# A two-helix minibinder against ribosomal silencing factor RsfS

The starting design is a 66-residue binder that lays two helices against its target, ribosomal silencing factor RsfS.

Target sequence: MAAFDESIQMARTAALAADEMKGEDIVAFDVSEPLGLTDIFLIATGSSPRHVLSIAEEVEKQLYLKHGLNPREREGLEEGQWVLLDFGDIVVHIMDQDSRDFYDLERLWKDCPRTDLQLPEHPAEDAEGDGDSESDADEFEDAEGDGADDAEFEDAE

Starting binder: SIEDAIVDVKDKIAKVQAYIGELERMIKEAEGDGEREGALRADLRVAKRMLRHHRKIKRLLEARAQ

Computed backbone of the complex, before any changes:
Amino acid sequence: MAAFDESIQMARTAALAADEMKGEDIVAFDVSEPLGLTDIFLIATGSSPRHVLSIAEEVEKQLYLKHGLNPREREGLEEGQWVLLDFGDIVVHIMDQDSRDFYDLERLWKDCPRTDLQLPEHPAEDAEGDGDSESDADEFEDAEGDGADDAEFEDAE
Amino acid sequence: SIEDAIVDVKDKIAKVQAYIGELERMIKEAEGDGEREGALRADLRVAKRMLRHHRKIKRLLEARAQ
């Protein structure tokens, strides 16, 4: 009980770090039942190798500062496509979108409870996708699907 | 369930193994295109680490199922 509560606190620290670095699709699963030794699987997405690495660096930093934790294992730092930070009680995956889609690690945990990460909500100015935050590139976005008119910028002198 | 997760991870292992074979073939076909070969070899390293990761998960799941 107490150790599991601490794992949730660690996951919230890691998730907030990823969120502050503009990581996307940050979710966590309680995998303590199927795995036993690891309590929480956390995954986030970065938009580029540099972004993935920046998220991983901030996650590691905040877990050290707030919980005194260093990872037991770091993998994937050379490529920045998939980074694993293994802290024992929690494991953190930071992936680019293509790798996340292809490998689909979270399907393994589809029946596990989600961990409530308590992340702050993101107003429209952050995401541009106000309202529901899913594919708000809906029909009205379709009405202006090319940004060509913006690209001109009136630079025509 | 644990049993469903074991089936899923076995399926993932098979898919990643097939992908690794495809990458190895593509690397051979990339001949002297160093940029393409370099990108393919990066993908291969990631795929091999992912395979090892899935095999570790499979072992942990099988131990819990006993």

Binder helix 1 runs along the target's Phe102 to Asp111. Helix 2 crosses the target's acidic Glu75 and Glu79, covers Trp82 and reaches the loop around Pro34 and Leu35. All structures here are computed, and effects on binding are judged from those models rather than measured.

Each trial makes substitutions in the reference, the best binder so far.

## Around the target's Glu79 and Pro34

Q: Binder Arg49 forms a salt bridge with the target's Glu79 and rests on Trp82. Is Arg49Leu harmful or helpful to the complex?

A: Harmful, the prediction says. Leucine lies against the target's Trp82 and Glu75, but the salt bridge is gone. This acidic patch probably suits a positive charge better.

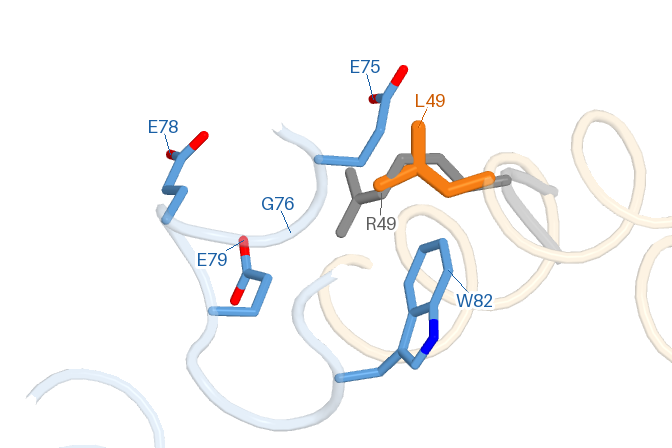
Arg49Leu near Glu75, Glu79 and Trp82, with the old side chain gray, the new one orange and target residues blue. These views use one predicted model apiece and draw its polar contacts as dashes; the text counts only contacts that most of the models share.

Q: Binder Ile2 touches the target's Pro34, and binder Arg45 pairs with Glu79. Does Ile2Tyr with Arg45Asn enhance binding?

A: No, predicted binding falls sharply, and the binder cannot be placed reliably. Either the bulkier ring or the lost charge could be responsible.

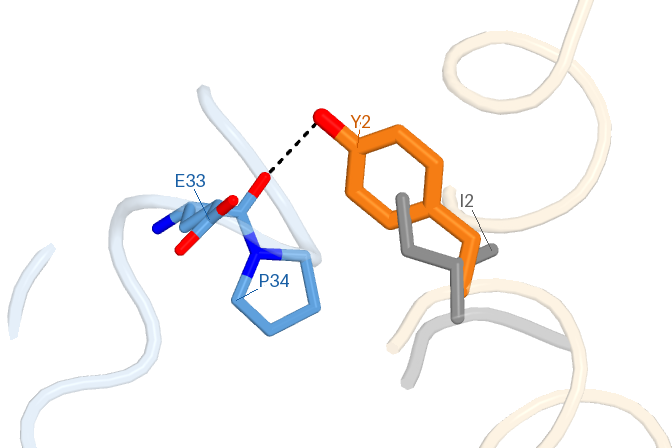
Ile2Tyr beside the target's Glu33 and Pro34.

Q: Binder Ala5 grazes the target's Leu108, while binder Leu61 covers Pro34 and Leu35. Ala5Ser with Leu61Val: good idea or bad idea for binding?

A: Bad idea; expected affinity drops steeply, and no dependable arrangement emerges. Serine adds polarity and valine shortens a nonpolar contact, but their effects cannot be separated.

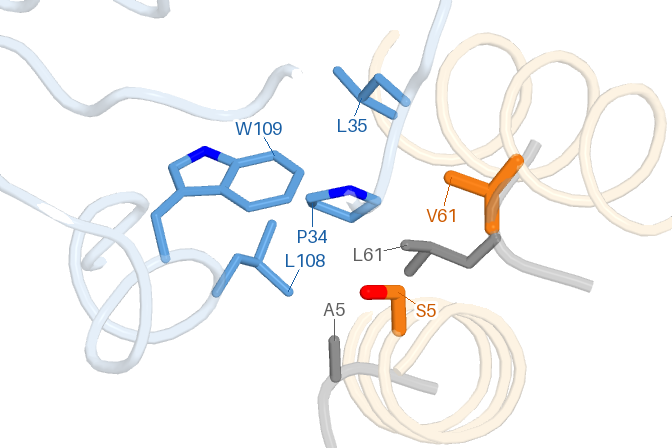
Leu61Val and Ala5Ser with the target's Pro34, Leu35, Leu108 and Trp109.

## The target's Trp82 and its surroundings

Q: Binder Met50 nestles among the target's Trp82, Tyr103 and Leu105. Does Met50Ile favour binding or disfavour it?

A: It disfavours it in the model. Isoleucine no longer reaches the target's Leu105, and binder Val46 and Ile57 lose touch with the target's Trp82 and Leu108, respectively. A long, flexible nonpolar chain seems to fit better than a branched one.

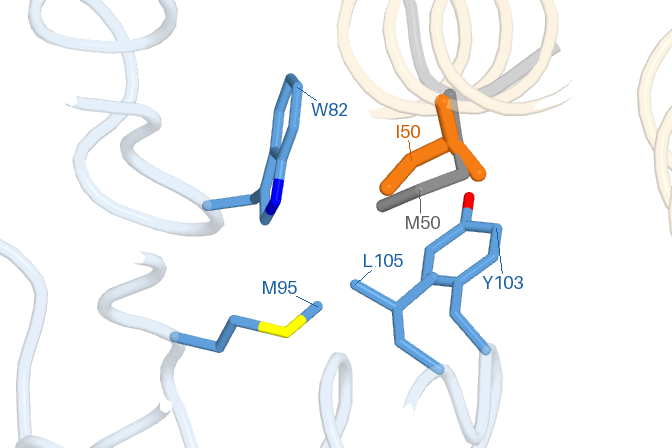
Met50Ile among the target's Trp82, Met95, Tyr103 and Leu105.

Q: Binder Asp43 hydrogen-bonds to the target's Gln81, and binder Leu61 sits on Pro34 and Leu35. Is Asp43Leu with Leu61Ala harmful or helpful?

A: Very harmful, by prediction, leaving the binder's position uncertain. Both variants that shorten Leu61 fare badly, hinting that its bulk matters, though each carries another substitution.

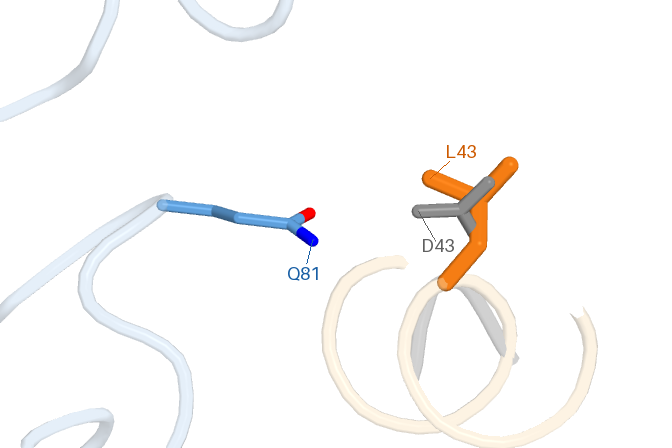
Asp43Leu by the target's Gln81, with the variant laid onto the earlier design's pose.

Q: Binder Met50 meets the target's Trp82, Tyr103 and Leu105, while binder Lys56 brushes Asp86. Does Met50Gln with Lys56Tyr enhance binding?

A: No, modelled binding is much weaker, with no trustworthy docking. A polar amide may be unwelcome in methionine's hydrophobic niche, although the tyrosine could contribute too.

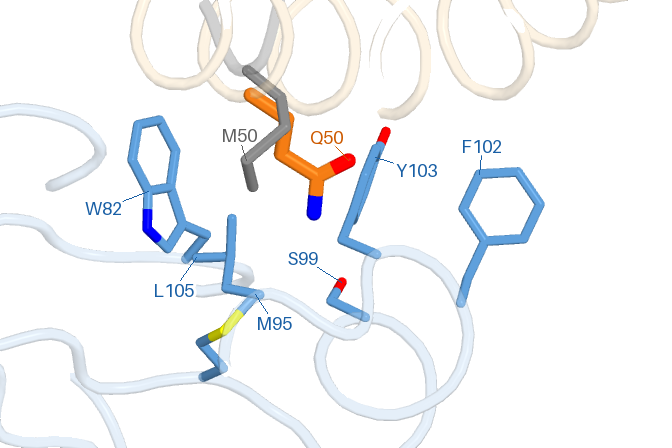
Met50Gln near the target's Trp82, Tyr103 and Leu105, overlaid on the earlier design's pose.

Q: Binder His53 leans on the target's Trp82 and His93. His53Tyr: good idea or bad idea?

A: Good idea; predicted affinity rises, and this becomes the reference. Tyrosine keeps both contacts, adds the target's Leu84 and hydrogen-bonds to His93. The larger ring and its hydroxyl apparently outweigh binder Ile57 slipping off the target's Leu108.

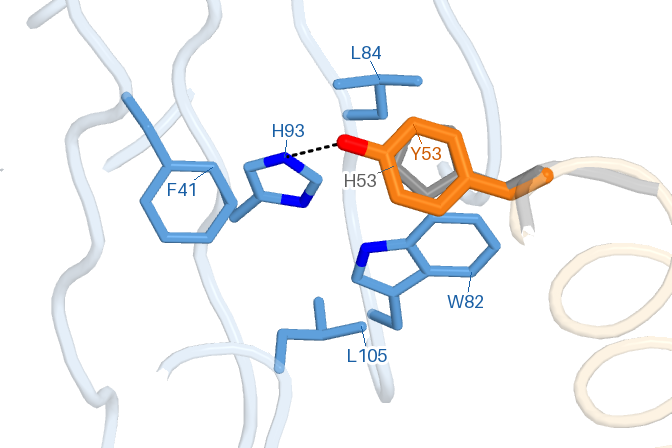
His53Tyr with the target's Trp82, Leu84 and His93.

## The target's Phe102 and the flanks of the interface

Q: Binder Tyr19 lies against the target's Phe102. Does Tyr19Arg favour binding or disfavour it?

A: Neither, the model suggests, so tyrosine stays. Arginine also rests on the target's Phe102, so an aromatic ring seems unnecessary. Binder Lys12 gains a salt bridge to the target's Asp104 and a contact with Arg107, without evident benefit.

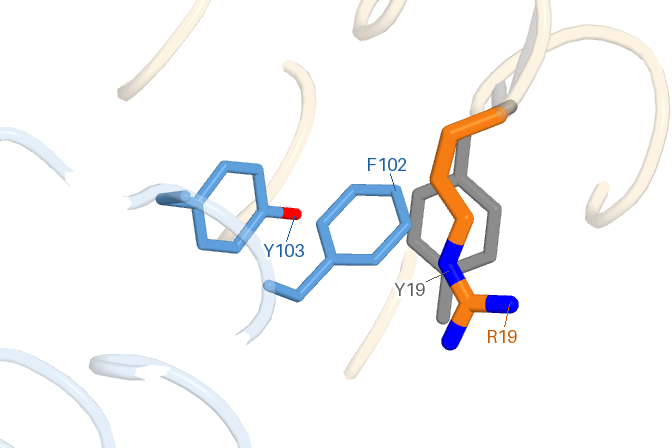
Tyr19Arg beside the target's Phe102 and Tyr103.

Q: Binder Arg45 and Arg49 both pair with the target's Glu79, and Arg49 also touches Trp82. Is Arg45Tyr with Arg49Trp harmful or helpful?

A: Severely harmful in the prediction, which finds no convincing placement. Two positive charges facing acidic residues give way to bulky rings, so lost attraction and crowding are both plausible.

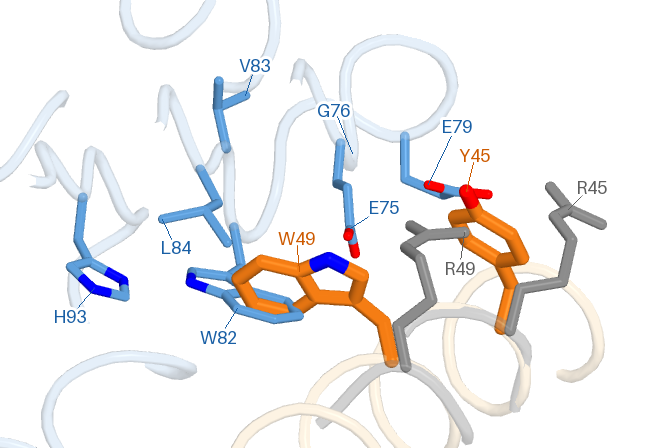
Arg49Trp and Arg45Tyr near the target's Glu75, Glu79 and Trp82, overlaid on the earlier design's pose.

Q: Binder Val9 contacts the target's Leu108, and binder Arg49 engages Glu79 and Trp82. Does Val9Trp with Arg49His enhance binding?

A: No, computed binding is greatly reduced and the arrangement is unreliable. Tryptophan may be too large, while histidine is shorter than arginine and mostly uncharged. Neither is isolated.

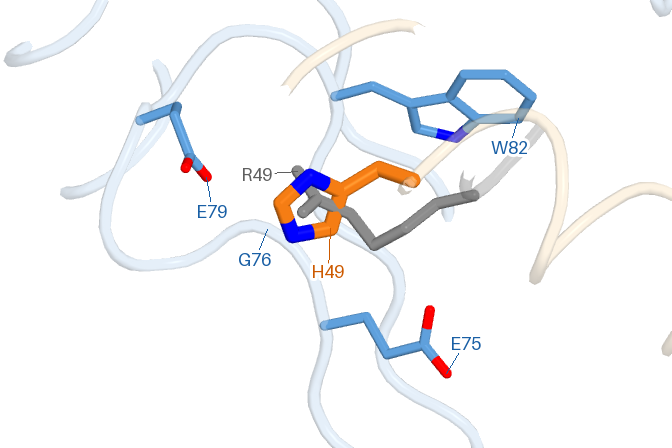
Arg49His near the target's Glu75, Glu79 and Trp82.

Q: Binder Arg64 hydrogen-bonds to the backbone of the target's Glu33. Arg64Gln: good idea or bad idea?

A: Neither, really. Predicted binding holds steady, and arginine stays. Glutamine settles on the target's Pro34 and Leu35, perhaps making up for the lost bond.

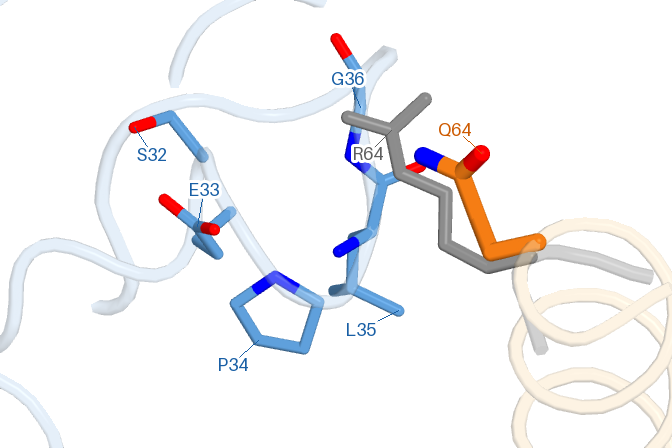
Arg64Gln along the target's Glu33, Pro34 and Leu35.

Q: Binder Tyr19 touches the target's Phe102, and binder Asp43 bonds to Gln81. Does Tyr19Arg with Asp43Lys favour binding or disfavour it?

A: Neither, by prediction, and the reference stands. Arginine keeps the target's Phe102, while lysine only skims Gln81. Binder Lys12 and Lys15 gain links to the target's Asp104 and Phe102 backbone, respectively, but binder Arg52 loses its salt bridge to the target's Glu75. These changes may cancel.

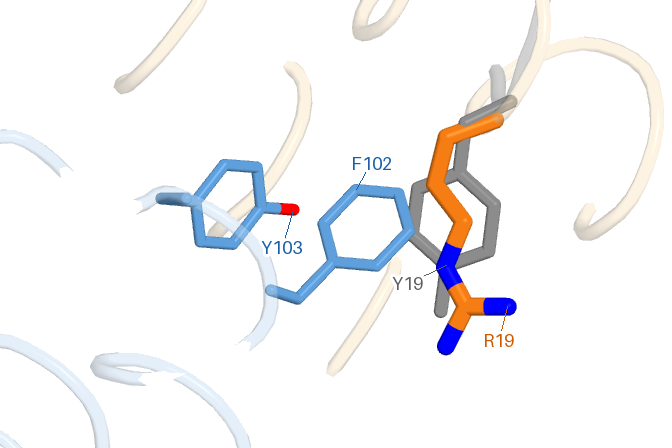
Tyr19Arg with the target's Phe102 and Tyr103.

Q: Binder Val16 and Tyr19 rest on the target's Tyr103 and Phe102, respectively. Is Val16Thr with Tyr19Arg harmful or helpful?

A: Helpful in the model, and both enter the reference. Threonine just grazes the target's Tyr103, and arginine holds Phe102. Binder Lys12 gains a hydrogen bond to the target's Asp104 backbone and contact with Leu108, though it nears the like-charged Arg107. Since Tyr19Arg alone is neutral, threonine or the pairing probably helps, perhaps by reseating helix 1.

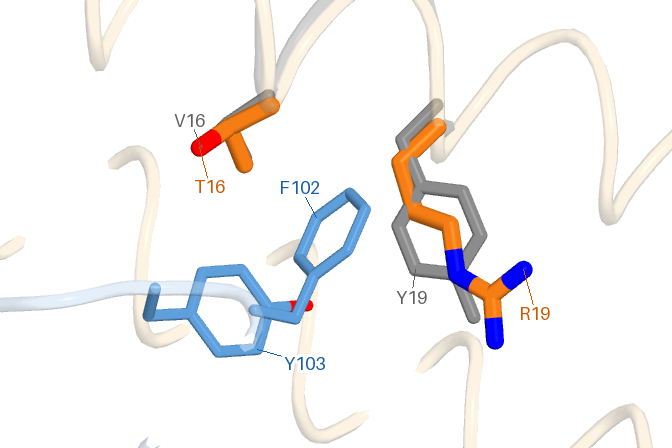
Tyr19Arg and Val16Thr facing the target's Phe102 and Tyr103.

## Around the target's Tyr103 and the outer edges

Q: Binder Ile2 sits on the target's Pro34, and binder Ala47 lightly touches Tyr103. Does Ile2Met with Ala47Val enhance binding?

A: No, expected binding is far poorer, with no secure placement. Valine may crowd a tight spot, but the loss of isoleucine could also matter.

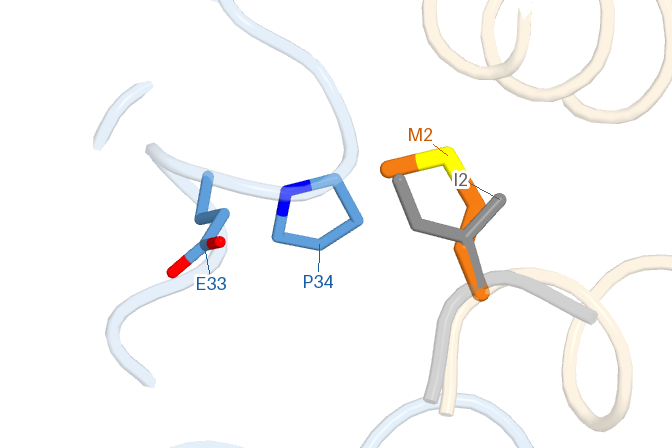
Ile2Met next to the target's Glu33 and Pro34.

Q: Binder Ala47 makes only glancing contact with the target's Tyr103. Ala47Leu: good idea or bad idea?

A: Bad idea; predicted affinity plunges and the binder's position becomes unclear. This substitution stands alone and, like the valine variant, suggests there is little room here.

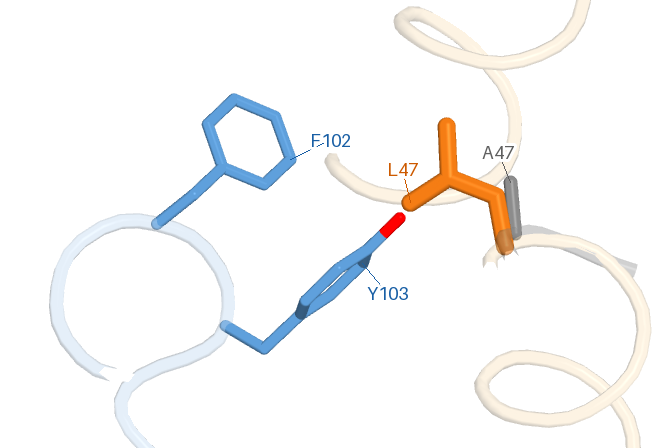
Ala47Leu near the target's Phe102 and Tyr103, overlaid on the earlier design's pose.

Q: Binder Asp11 brushes the target's Arg107, and binder Asp43 bonds to Gln81. Does Asp11Glu with Asp43Lys favour binding or disfavour it?

A: It favours predicted binding, and both are carried forward. Glutamate makes no lasting contact, lysine hardly reaches the target's Gln81, and binder Arg45 loses a salt bridge to the target's Glu78. These contacts do not explain the gain, and neither substitution is tested alone.

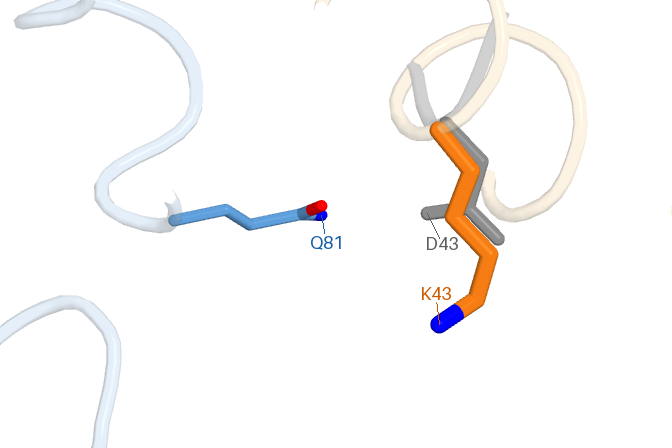
Asp43Lys beside the target's Gln81.

Q: Binder Ala39 has no consistent contact with the target. Is Ala39Lys harmful or helpful?

A: Neither; it is modelled as roughly neutral, and alanine stays. Lysine finds no regular partner either, which probably accounts for the result.

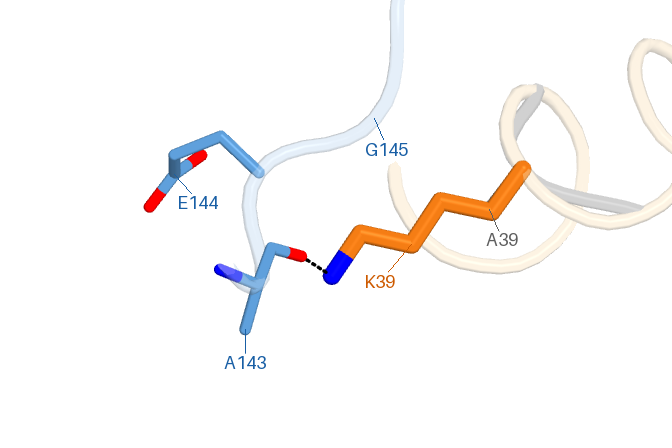
Ala39Lys with the target's Ala143, Glu144 and Gly145, the old binder laid onto the new pose.

Q: Binder His54 skims the target's Leu105. Does His54Gln enhance binding?

A: Yes, it is predicted to, and it joins the reference. Glutamine merely brushes the target's Tyr103, but binder Thr16 now rests on that ring and binder Ile57 regains the target's Leu108. The benefit may be indirect, with a flexible side chain letting its neighbours settle.

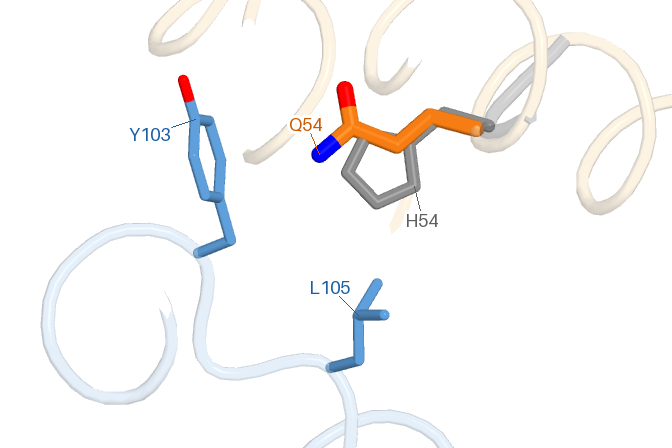
His54Gln near the target's Tyr103 and Leu105.

Q: Binder Lys12 hydrogen-bonds to the target's backbone at Tyr103 and Asp104 and touches Leu108. Lys12Leu: good idea or bad idea?

A: Neither; computed binding is about the same, so lysine stays. The binder shifts, with leucine against the target's Asp104 and Leu108 and binder Asp8 against the target's Arg107. This packing may offset the lost hydrogen bonds.

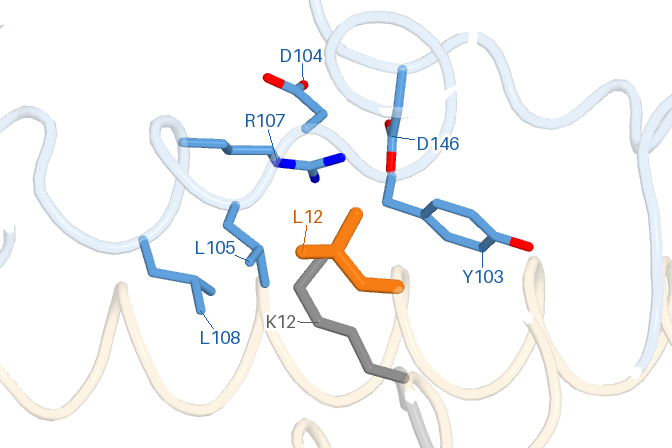
Lys12Leu among the target's Tyr103, Asp104, Arg107 and Leu108.

## What RsfS wants from a binder

The best design carries Asp11Glu, Val16Thr, Tyr19Arg, Asp43Lys, His53Tyr and His54Gln. It is predicted to bind far better than the start, with a confidently modelled interface.

Final binder: SIEDAIVDVKEKIAKTQARIGELERMIKEAEGDGEREGALRAKLRVAKRMLRYQRKIKRLLEARAQ

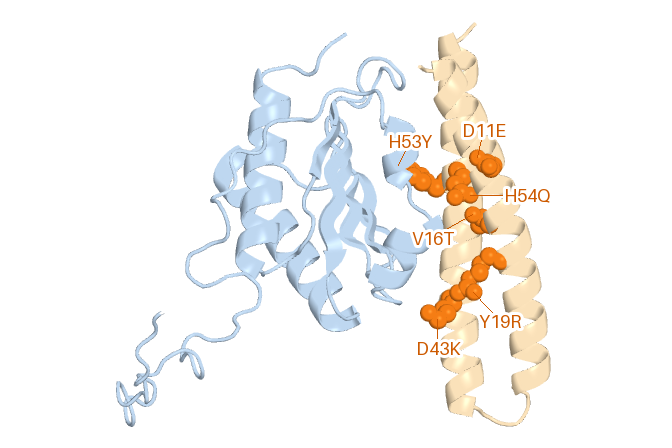
The final complex, with the target pale blue, the binder pale orange and the changed side chains as orange spheres.

The predictions favour a hydrophobic centre on helix 2. Binder Met50 spans the target's Trp82, Tyr103 and Leu105, and binder Tyr53 adds ring contacts and a hydrogen bond to the target's His93. Nearby, they prefer a small alanine at binder position 47 and glutamine over histidine at 54.

They also favour arginine at binder position 49, and probably 45, facing the target's Glu75, Glu78 and Glu79. Nonpolar binder Ile2 and Leu61 cover the target's Pro34, while binder Val9 and Ile57 cover its Leu108, though no trial isolates these. Binder Thr16 with Arg19 suits the target's Tyr103 and Phe102, and positions 12, 39 and 64 tolerate the alternatives tried.

The models argue against enlarging Ala47, swapping Met50 for a branched or possibly a polar residue, and removing positive charge opposite the acidic patch.